Editing a minibinder against a GntR family regulator

The target is a GntR family transcriptional regulator from Clostridia.

Target sequence: MFIKIDFTSDIPIYEQIKNQIIEAVARGELQNDDSLPSIRDLASEIGVNMHTVAKAYNELKDMGLIAINKKHGAYIAVSKSYDKEFLNEIIEEVTPIVAKAICKGMNKYELIRLIETIFDGFGGKKDE

Starting minibinder: DSDDELERYLRELEVLWRRQDVFMRAARRLQKAGKKREAQAVWRLVQQTEEEMDRVTREYERSQ

Co-folded model of the target and the binder:
């Protein structure tokens, strides 16, 4: 697993770590039971404070994407399911993006194709 | 044991993460209101919270 931090970005470092792990899982590069580096090891590798990595890992654990314990360390542990709470969260996050796209003149067809392109970029599961 | 120490570390950090978030939001509100001096004072609290996280982390590392 390769994590690259942009220290000049407005995006907080812990959020960059979190997003790159989420995206690696979405691409199938990380799968259930795959190990993540320890908090100490990752912090050393990317040159950030341990508590920054701890925050990223703790948020991933709270999202139900990883588990952390003494016996196995940090590892991928995803249940592929979602509920109404998750759907509402996605709707809230996507709504302003769609609104901005509409304001710029994108039609529904163009938006759907954009989403399909992004989804396919992760190697996401398509009904084949 | 070491599992208890990791959980204690994460719990201590969670308190500090929440505190820092409160300070960051307050600092941003003061900045938008044009209250630069007050915003600077609150940014110093954000920085102090970061230093506390560093201290808590060093204590955890020492116990390992």
């Amino acid at each position: 697993m390769f994590i690259k931090i942009d220290f000049t970005s407005d995006i907080p470092i812990y959020e960059q770590i979190k997003n790159q792990i989420i995206e690696a899982v979405a691409r199938g590069e990380l799968q259930n039971d795959d190990s993540l580096p320890s908090i100490r090891d990752l912090a050393s590798e990317i040159g950030v404070n341990m508590h920054t990595v701890a925050k990223a890992y703790n948020e991933l654990k709270d999202m139900g994407l990883i588990a952390i314990n003494k016996k196995h360390g940090a590892y991928i542990a995803v249940s592929k399911s979602y509920d109404k709470e998750f759907l509402n969260e996605i709707i809230e996050e996507v709504t302003p993006i769609v609104a901005k796209a509409i304001c710029k003149g994108m039609n529904k067809y163009e938006l759907i194709r954009l989403i399909e392109t992004i989804f396919d970029g992760f190697g996401g599961k398509k009904d084949e | 044991d070491s599992d208890d120490e990791l959980e204690r570390y994460l719990r201590e950090l969670e308190v500090l993460w929440r505190r820092q978030d409160v300070f960051m939001r307050a600092a941003r509100r003061l900045q938008k209101a044009g209250k630069k001096r007050e915003a600077q004072a609150v940014w110093r609290l954000v920085q102090q919270t970061e230093e506390e996280m560093d201290r808590v982390t060093r204590e955890y590392e020492r116990s390992q």

All structures and outcomes here are computed predictions, and real binding may differ.

The first variant combines S2K, D3A, E14M and Y60Q, and it is expected to reduce affinity greatly relative to the starting design, which remains the baseline. In that design, Ser2 and Asp3 of the binder's first helix hydrogen bond to target Lys70, binder Glu14 lies near the similarly charged target Asp62, and Tyr60 of the binder's second helix rests on target Met50. The variant cannot be placed reliably on the target, and no single edit can be blamed.

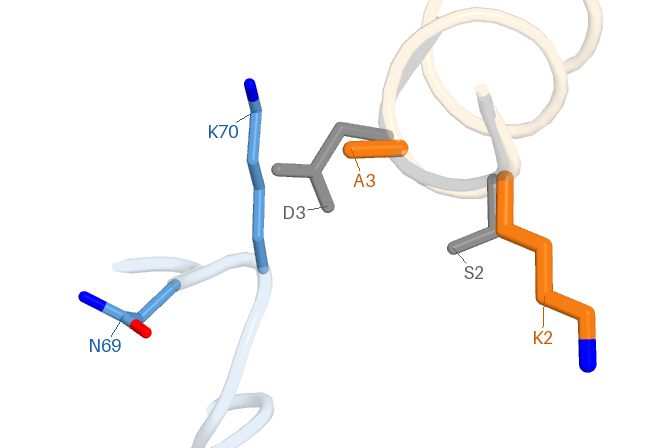
S2K and D3A near target Asn69 and Lys70, with old side chains in gray, new ones in orange and target residues in blue. Here and below, any dashes link polar atoms that lie close in one sampled model; only those that persist from model to model count as bonds in the text.

W17H with E61M underperforms in silico. Binder Trp17 spreads its large ring over target Ala54, Lys55 and Asn58, while binder Glu61 leans on target Met50. Histidine offers less surface than tryptophan, but the variant's placement is uncertain and either edit could be responsible.

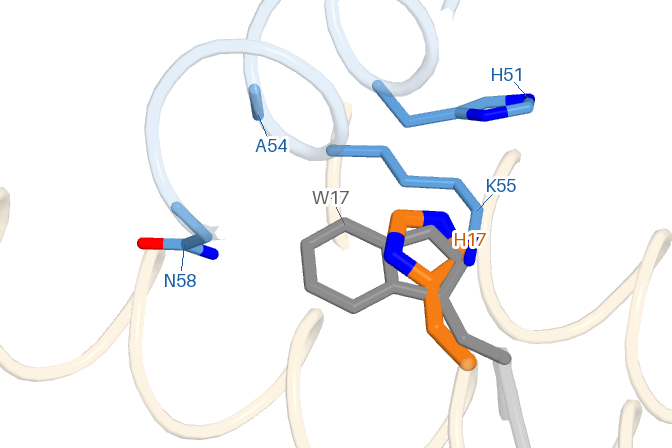
W17H beside target His51, Ala54, Lys55 and Asn58.

Together, L10I, W17L, D54Q and E61G bring a large predicted loss. Binder Leu10 only grazes target Ala54 and Asn58, but the other edits alter the Trp17 patch, the hydrogen bond from binder Asp54 to target His51, and the contact with target Met50. Glycine also tends to destabilize helices. No dependable complex emerges to show which change matters.

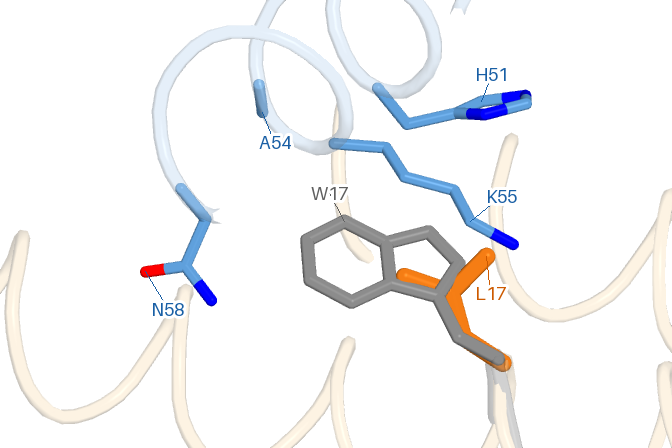
W17L near target His51, Ala54, Lys55 and Asn58, with the variant laid onto the baseline's pose.

The pair E14K and E61V comes out ahead in the prediction and becomes the baseline. Binder Glu14 held a negative charge near target Asp62, whereas Lys14 brings a positive one and lightly brushes target Asn58 and Asp62. Binder Val61 keeps the contact with target Met50, using a nonpolar side chain that suits methionine. Relief of repulsion and a better hydrophobic match are both plausible contributors.

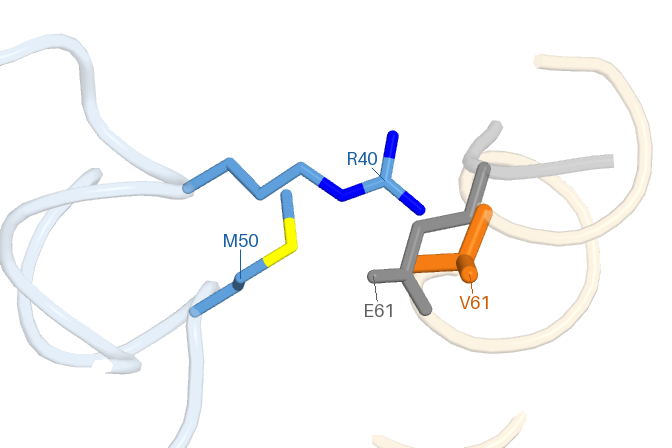
E61V beside target Arg40 and Met50.

A variant with D3E, W17D, A41K and V61E is computed to be unfavorable. Binder Asp17 forms a salt bridge with target Lys55 but gives up tryptophan's contacts with target Ala54 and Asn58, which binder Leu10 now engages. Binder Glu3 and Glu61 still meet target Lys70 and Met50 respectively, and position 41 has no lasting contact before or after. The salt bridge may not repay the lost ring, although undoing Val61 could also contribute.

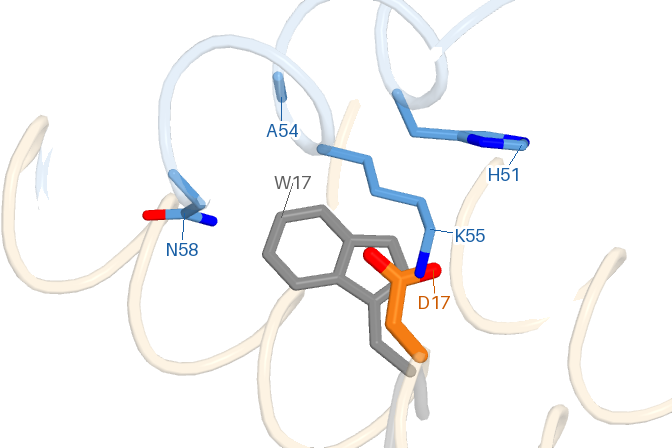
W17D among target His51, Ala54, Lys55 and Asn58.

With L6W, E50Y, M53H and Q64E, the design falls far behind in the prediction. Binder Glu50 hydrogen bonds to target His51 and binder Met53 presses against it, so this set disturbs that histidine's surroundings. Binder Leu6 and Gln64 only skim target Ile39 and Arg40 respectively. Disruption around His51 is a reasonable guess, but the variant has no trustworthy binding geometry to confirm it.

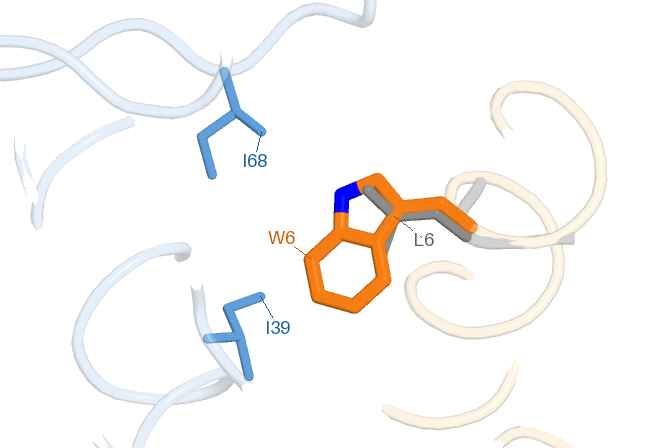
L6W near target Ile39 and Ile68, with the variant superimposed on the baseline's pose.

D54T plus V61I is expected to reduce affinity sharply. Threonine lacks the carboxylate with which binder Asp54 hydrogen bonds to target His51, and isoleucine adds bulk where binder Val61 meets target Met50. The model settles on no clear arrangement, leaving the share of each edit open.

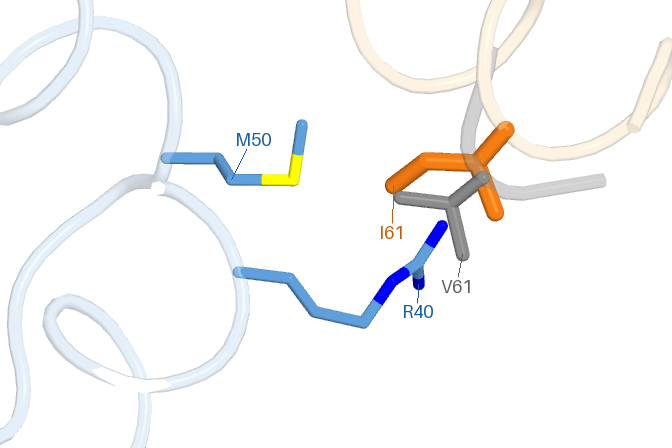
V61I next to target Arg40 and Met50.

W17I alone produces a large predicted loss, and the binder no longer docks convincingly. Isoleucine is hydrophobic but compact and branched, so it probably cannot cover target Ala54, Lys55 and Asn58 as the flat tryptophan ring does.

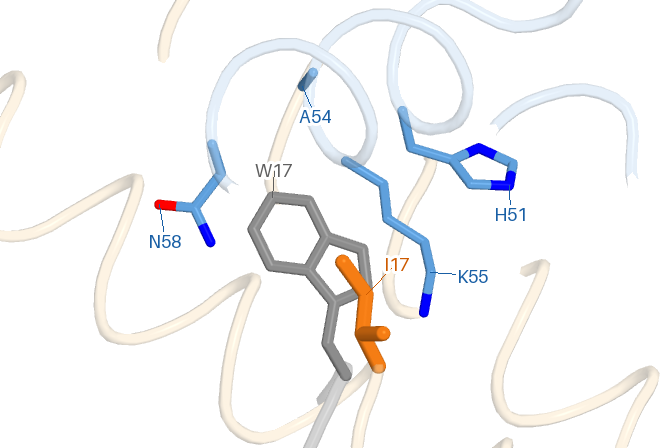
W17I facing target His51, Ala54, Lys55 and Asn58.

Combining W17G and V61I is computed to be unfavorable. Glycine removes the side chain that lay across target Ala54, Lys55 and Asn58, while isoleucine changes the partner of target Met50. With the complex poorly defined, the contacts do not explain why this loss is smaller than that of W17I.

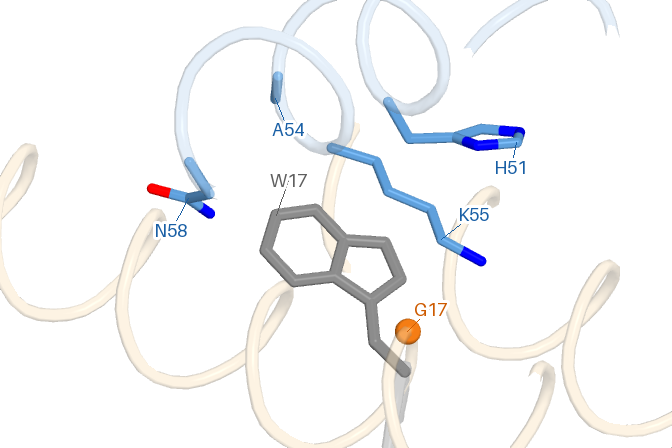
W17G opposite target His51, Ala54, Lys55 and Asn58.

On its own, W17L underperforms badly in silico. Tryptophan's contacts give way to an uncertain placement. Leucine is a good helix former, so the likelier problem is the fit against the target: hydrophobicity alone does not seem to satisfy binder position 17.

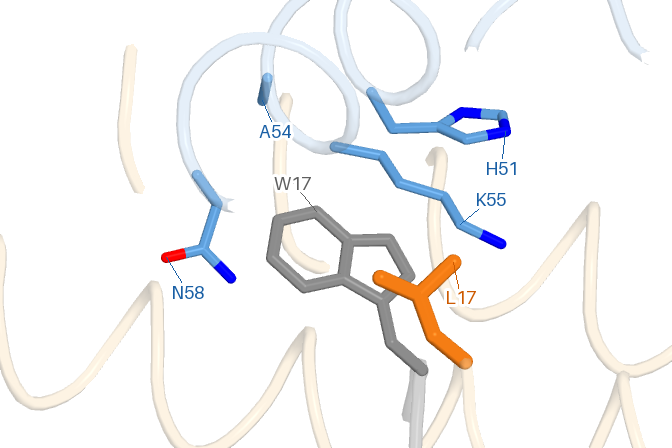
W17L alongside target His51, Ala54, Lys55 and Asn58.

The single edit D54T comes out behind in the prediction. The hydrogen bond from binder Asp54 to target His51 disappears, and Thr54 makes only glancing contact with that residue. This suggests that the aspartate is useful in this baseline. The loss was larger when V61I accompanied D54T, so isoleucine appears to carry a cost of its own in that pairing.

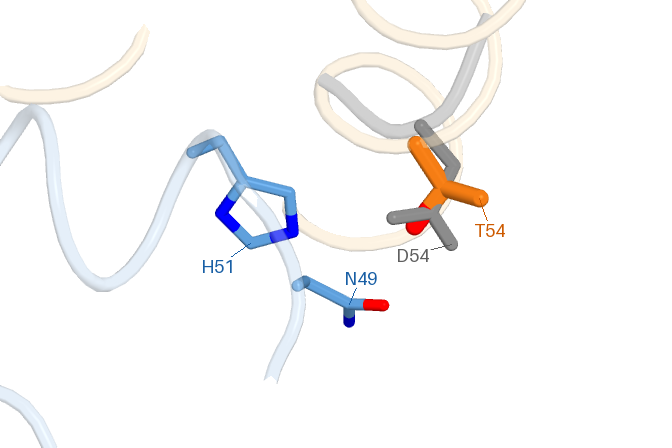
D54T near target Asn49 and His51.

Y9F with D54N gives a predicted loss. Binder Asn54 retains a hydrogen bond to target His51, while the faint contact of binder residue 9 shifts from target Met50 and His51 to target Ala54. Binder Lys14 also ends up near the positive target Lys61. A neutral amide may be a weaker partner for histidine than a carboxylate, but the missing tyrosine hydroxyl or the new repulsion could matter too.

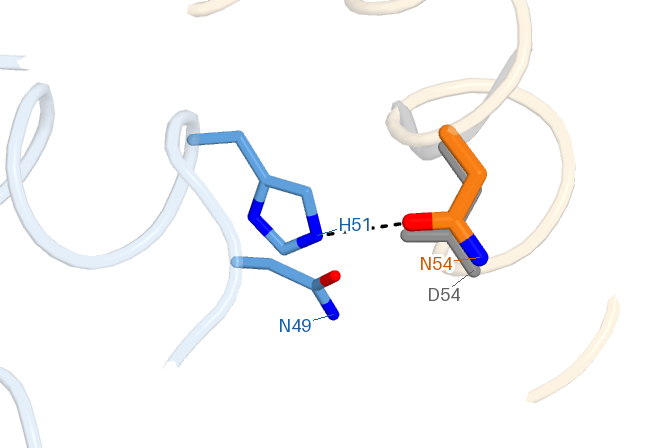
D54N beside target Asn49 and His51.

E50F is computed to be strongly unfavorable. Phenylalanine cannot reproduce the hydrogen bond from binder Glu50 to target His51, and no reliable bound structure is found. The position evidently matters in the model, whether through the lost polar partner or the added bulk.

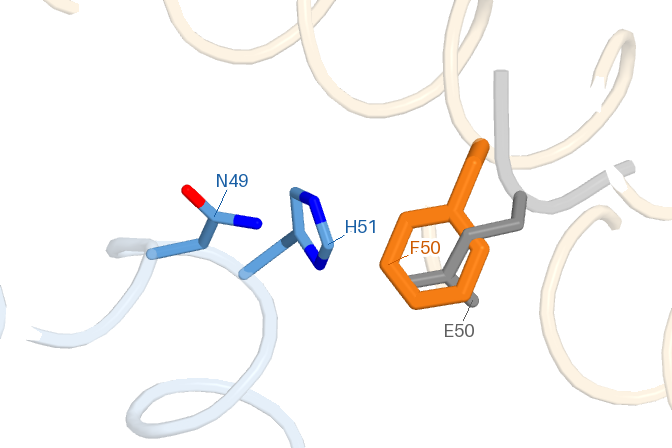
E50F next to target Asn49 and His51.

The set W17F, E51D, D54S and E59A is expected to reduce affinity. Binder Phe17 lies against target His51 and Lys55, leaving target Ala54 and Asn58, while binder Leu10 gains packing and a backbone hydrogen bond with that asparagine. Binder Ser54 loses aspartate's hydrogen bond to target His51. Binder positions 51 and 59 make no persistent contact, so the edits at 17 and 54 are the likelier causes.

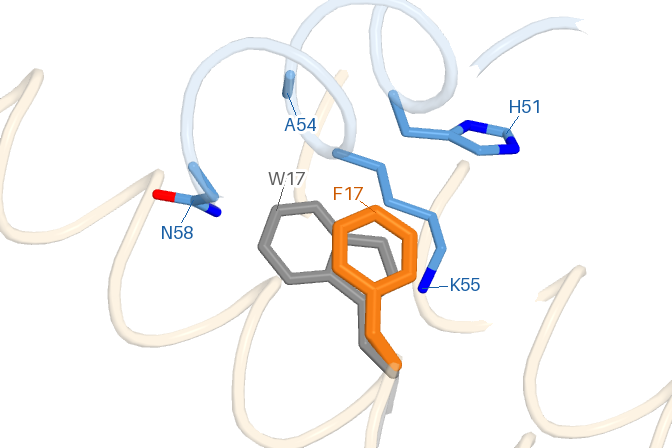
W17F among target His51, Ala54, Lys55 and Asn58.

D3E together with D54A underperforms in silico. Binder Glu3 rests on target Lys70 much as aspartate did, but alanine at binder position 54 cannot hydrogen bond through its side chain and scarcely reaches target His51. That lost bond is the more apparent explanation, in line with D54T.

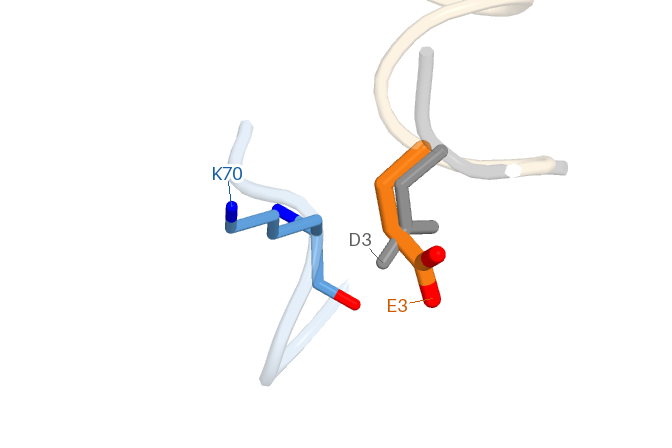
D3E beside target Lys70.

For V61Y, the predicted loss is large. Binder Val61 sits against target Met50, and with tyrosine there the model cannot position the binder with confidence. The much bigger ring may not fit the space that valine occupies.

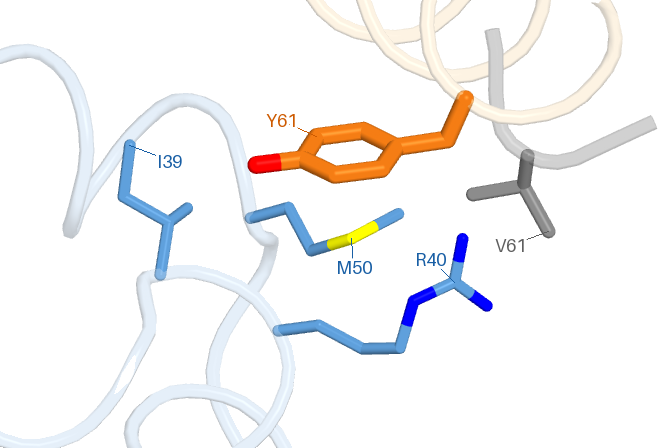
V61Y near target Ile39, Arg40 and Met50.

T57D is expected to enhance affinity greatly, and it joins E14K and E61V in the baseline. Binder Thr57 simply leaned on target Met50. Asp57 nestles against both Met50 and His51 of the target and hydrogen bonds to their backbone. These residues begin a target helix, where exposed backbone NH groups and the positive end of the helix dipole suit a carboxylate. Capping that helix probably explains the gain, which comes even though binder Lys14 now approaches the like charge of target Lys61.

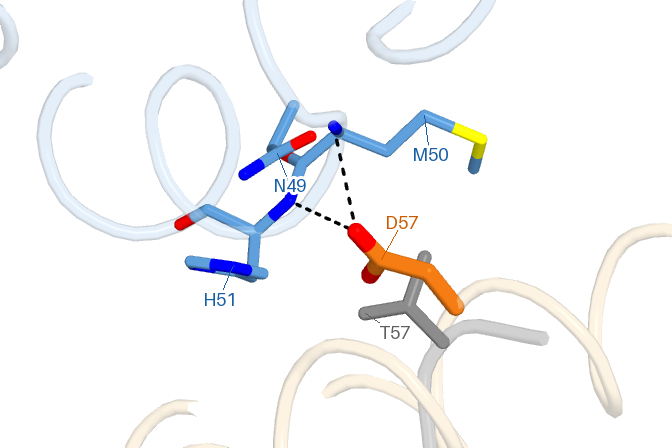
T57D with target Asn49, Met50 and His51.

A variant carrying D3A, W17H, D54S and R58A outperforms the baseline in silico, and all four edits are carried forward. Binder His17 hydrogen bonds to the backbone of target His51 and lies against that residue and target Lys55. Binder Ala3 still meets target Lys70, binder Ser54 gives up the hydrogen bond to target His51, and binder position 58 has no stable contact either way. Along the binder's first helix, Leu6 and Glu7 now reach target Ile68, and Tyr9 reaches target Ile39. Binder Lys14 is no longer close to target Lys61, and binder Asp57 loses its bond to the backbone of target Met50.

D3A, W17H and D54S each appeared earlier in variants with predicted losses. One reading is that Asp57 now supplies a carboxylate near target His51, making Asp54 dispensable and letting the binder settle differently. None of the four edits is isolated, so the credit belongs to the combination.

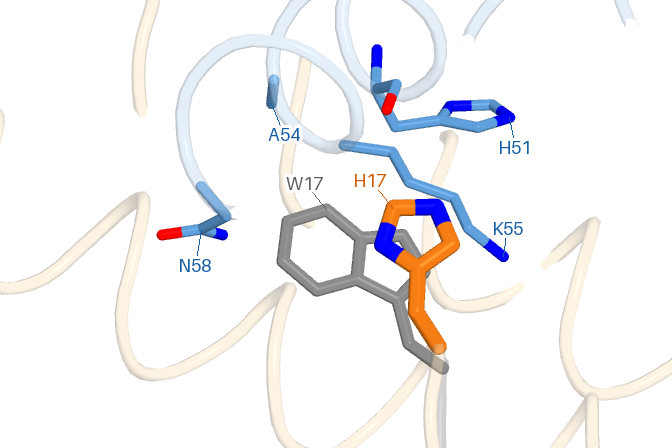
W17H facing target His51, Ala54, Lys55 and Asn58.

Y9V comes out behind in the prediction and is not kept. Binder Tyr9 spans target Ile39 and Ala54, whereas valine hardly reaches Ile39. Binder Tyr60 picks up a contact with that isoleucine, apparently too little to compensate. The shorter side chain probably leaves this nonpolar patch less well covered.

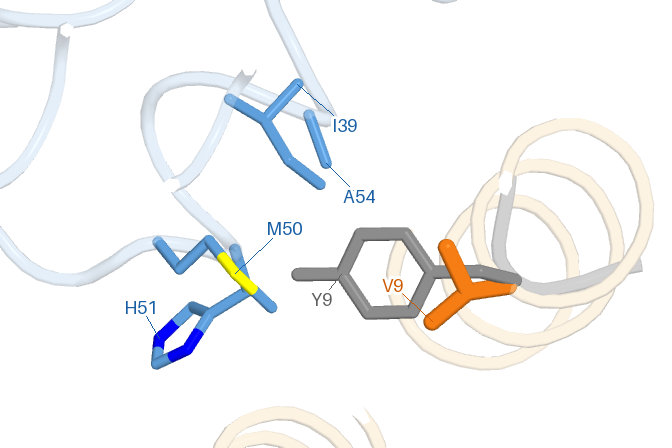
Y9V near target Ile39, Met50, His51 and Ala54.

The best design overall carries D3A, E14K, W17H, D54S, T57D, R58A and E61V. It shows a large predicted gain over the start, and its interface is modelled with confidence.

Final sequence: DSADELERYLRELKVLHRRQDVFMRAARRLQKAGKKREAQAVWRLVQQTEEEMSRVDAEYVRSQ

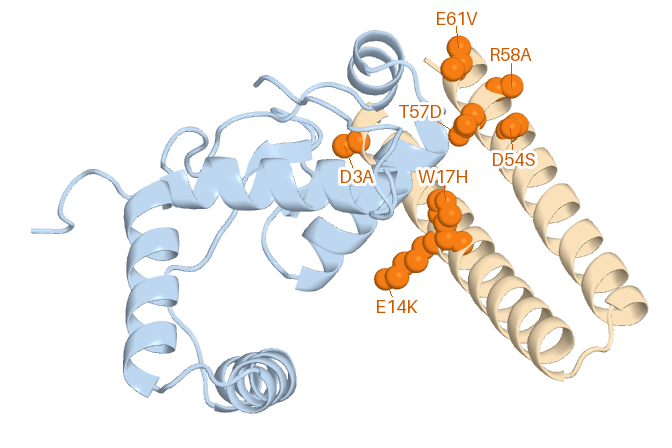
The whole final complex, with the target in pale blue, the binder in pale orange and side chains that differ from the start as orange spheres.

The predictions favor a binder built around target Met50 and His51. The clearest preference is for aspartate at binder position 57, which in the final model hydrogen bonds to both the backbone and side chain of target His51. Binder Glu50 also hydrogen bonds to that histidine, and binder Leu13 and Met53 provide nonpolar packing around it. Target Met50 is covered by binder Tyr60 and a small hydrophobic residue, valine, at position 61.

Along the binder's first helix, the favored design has a large side chain at position 9 for target Ile39 and Ala54, and Leu10 against target Ala54 and Asn58. Charges are complementary, with salt bridges from binder Lys14 to target Asp62 and from binder Asp21 to target Lys55. Position 17 does best with a ring that can donate a hydrogen bond: tryptophan originally, or histidine in the final combination. Binder Ala3, Leu6 and Glu7 extend the interface to target Lys70 and Ile68.

The predictions disfavor leucine or isoleucine at binder position 17, valine at 9, phenylalanine at 50 and tyrosine at 61. They also argue against replacing binder Asp54 while position 57 is still threonine, since the only favorable variant without Asp54 already has Asp57.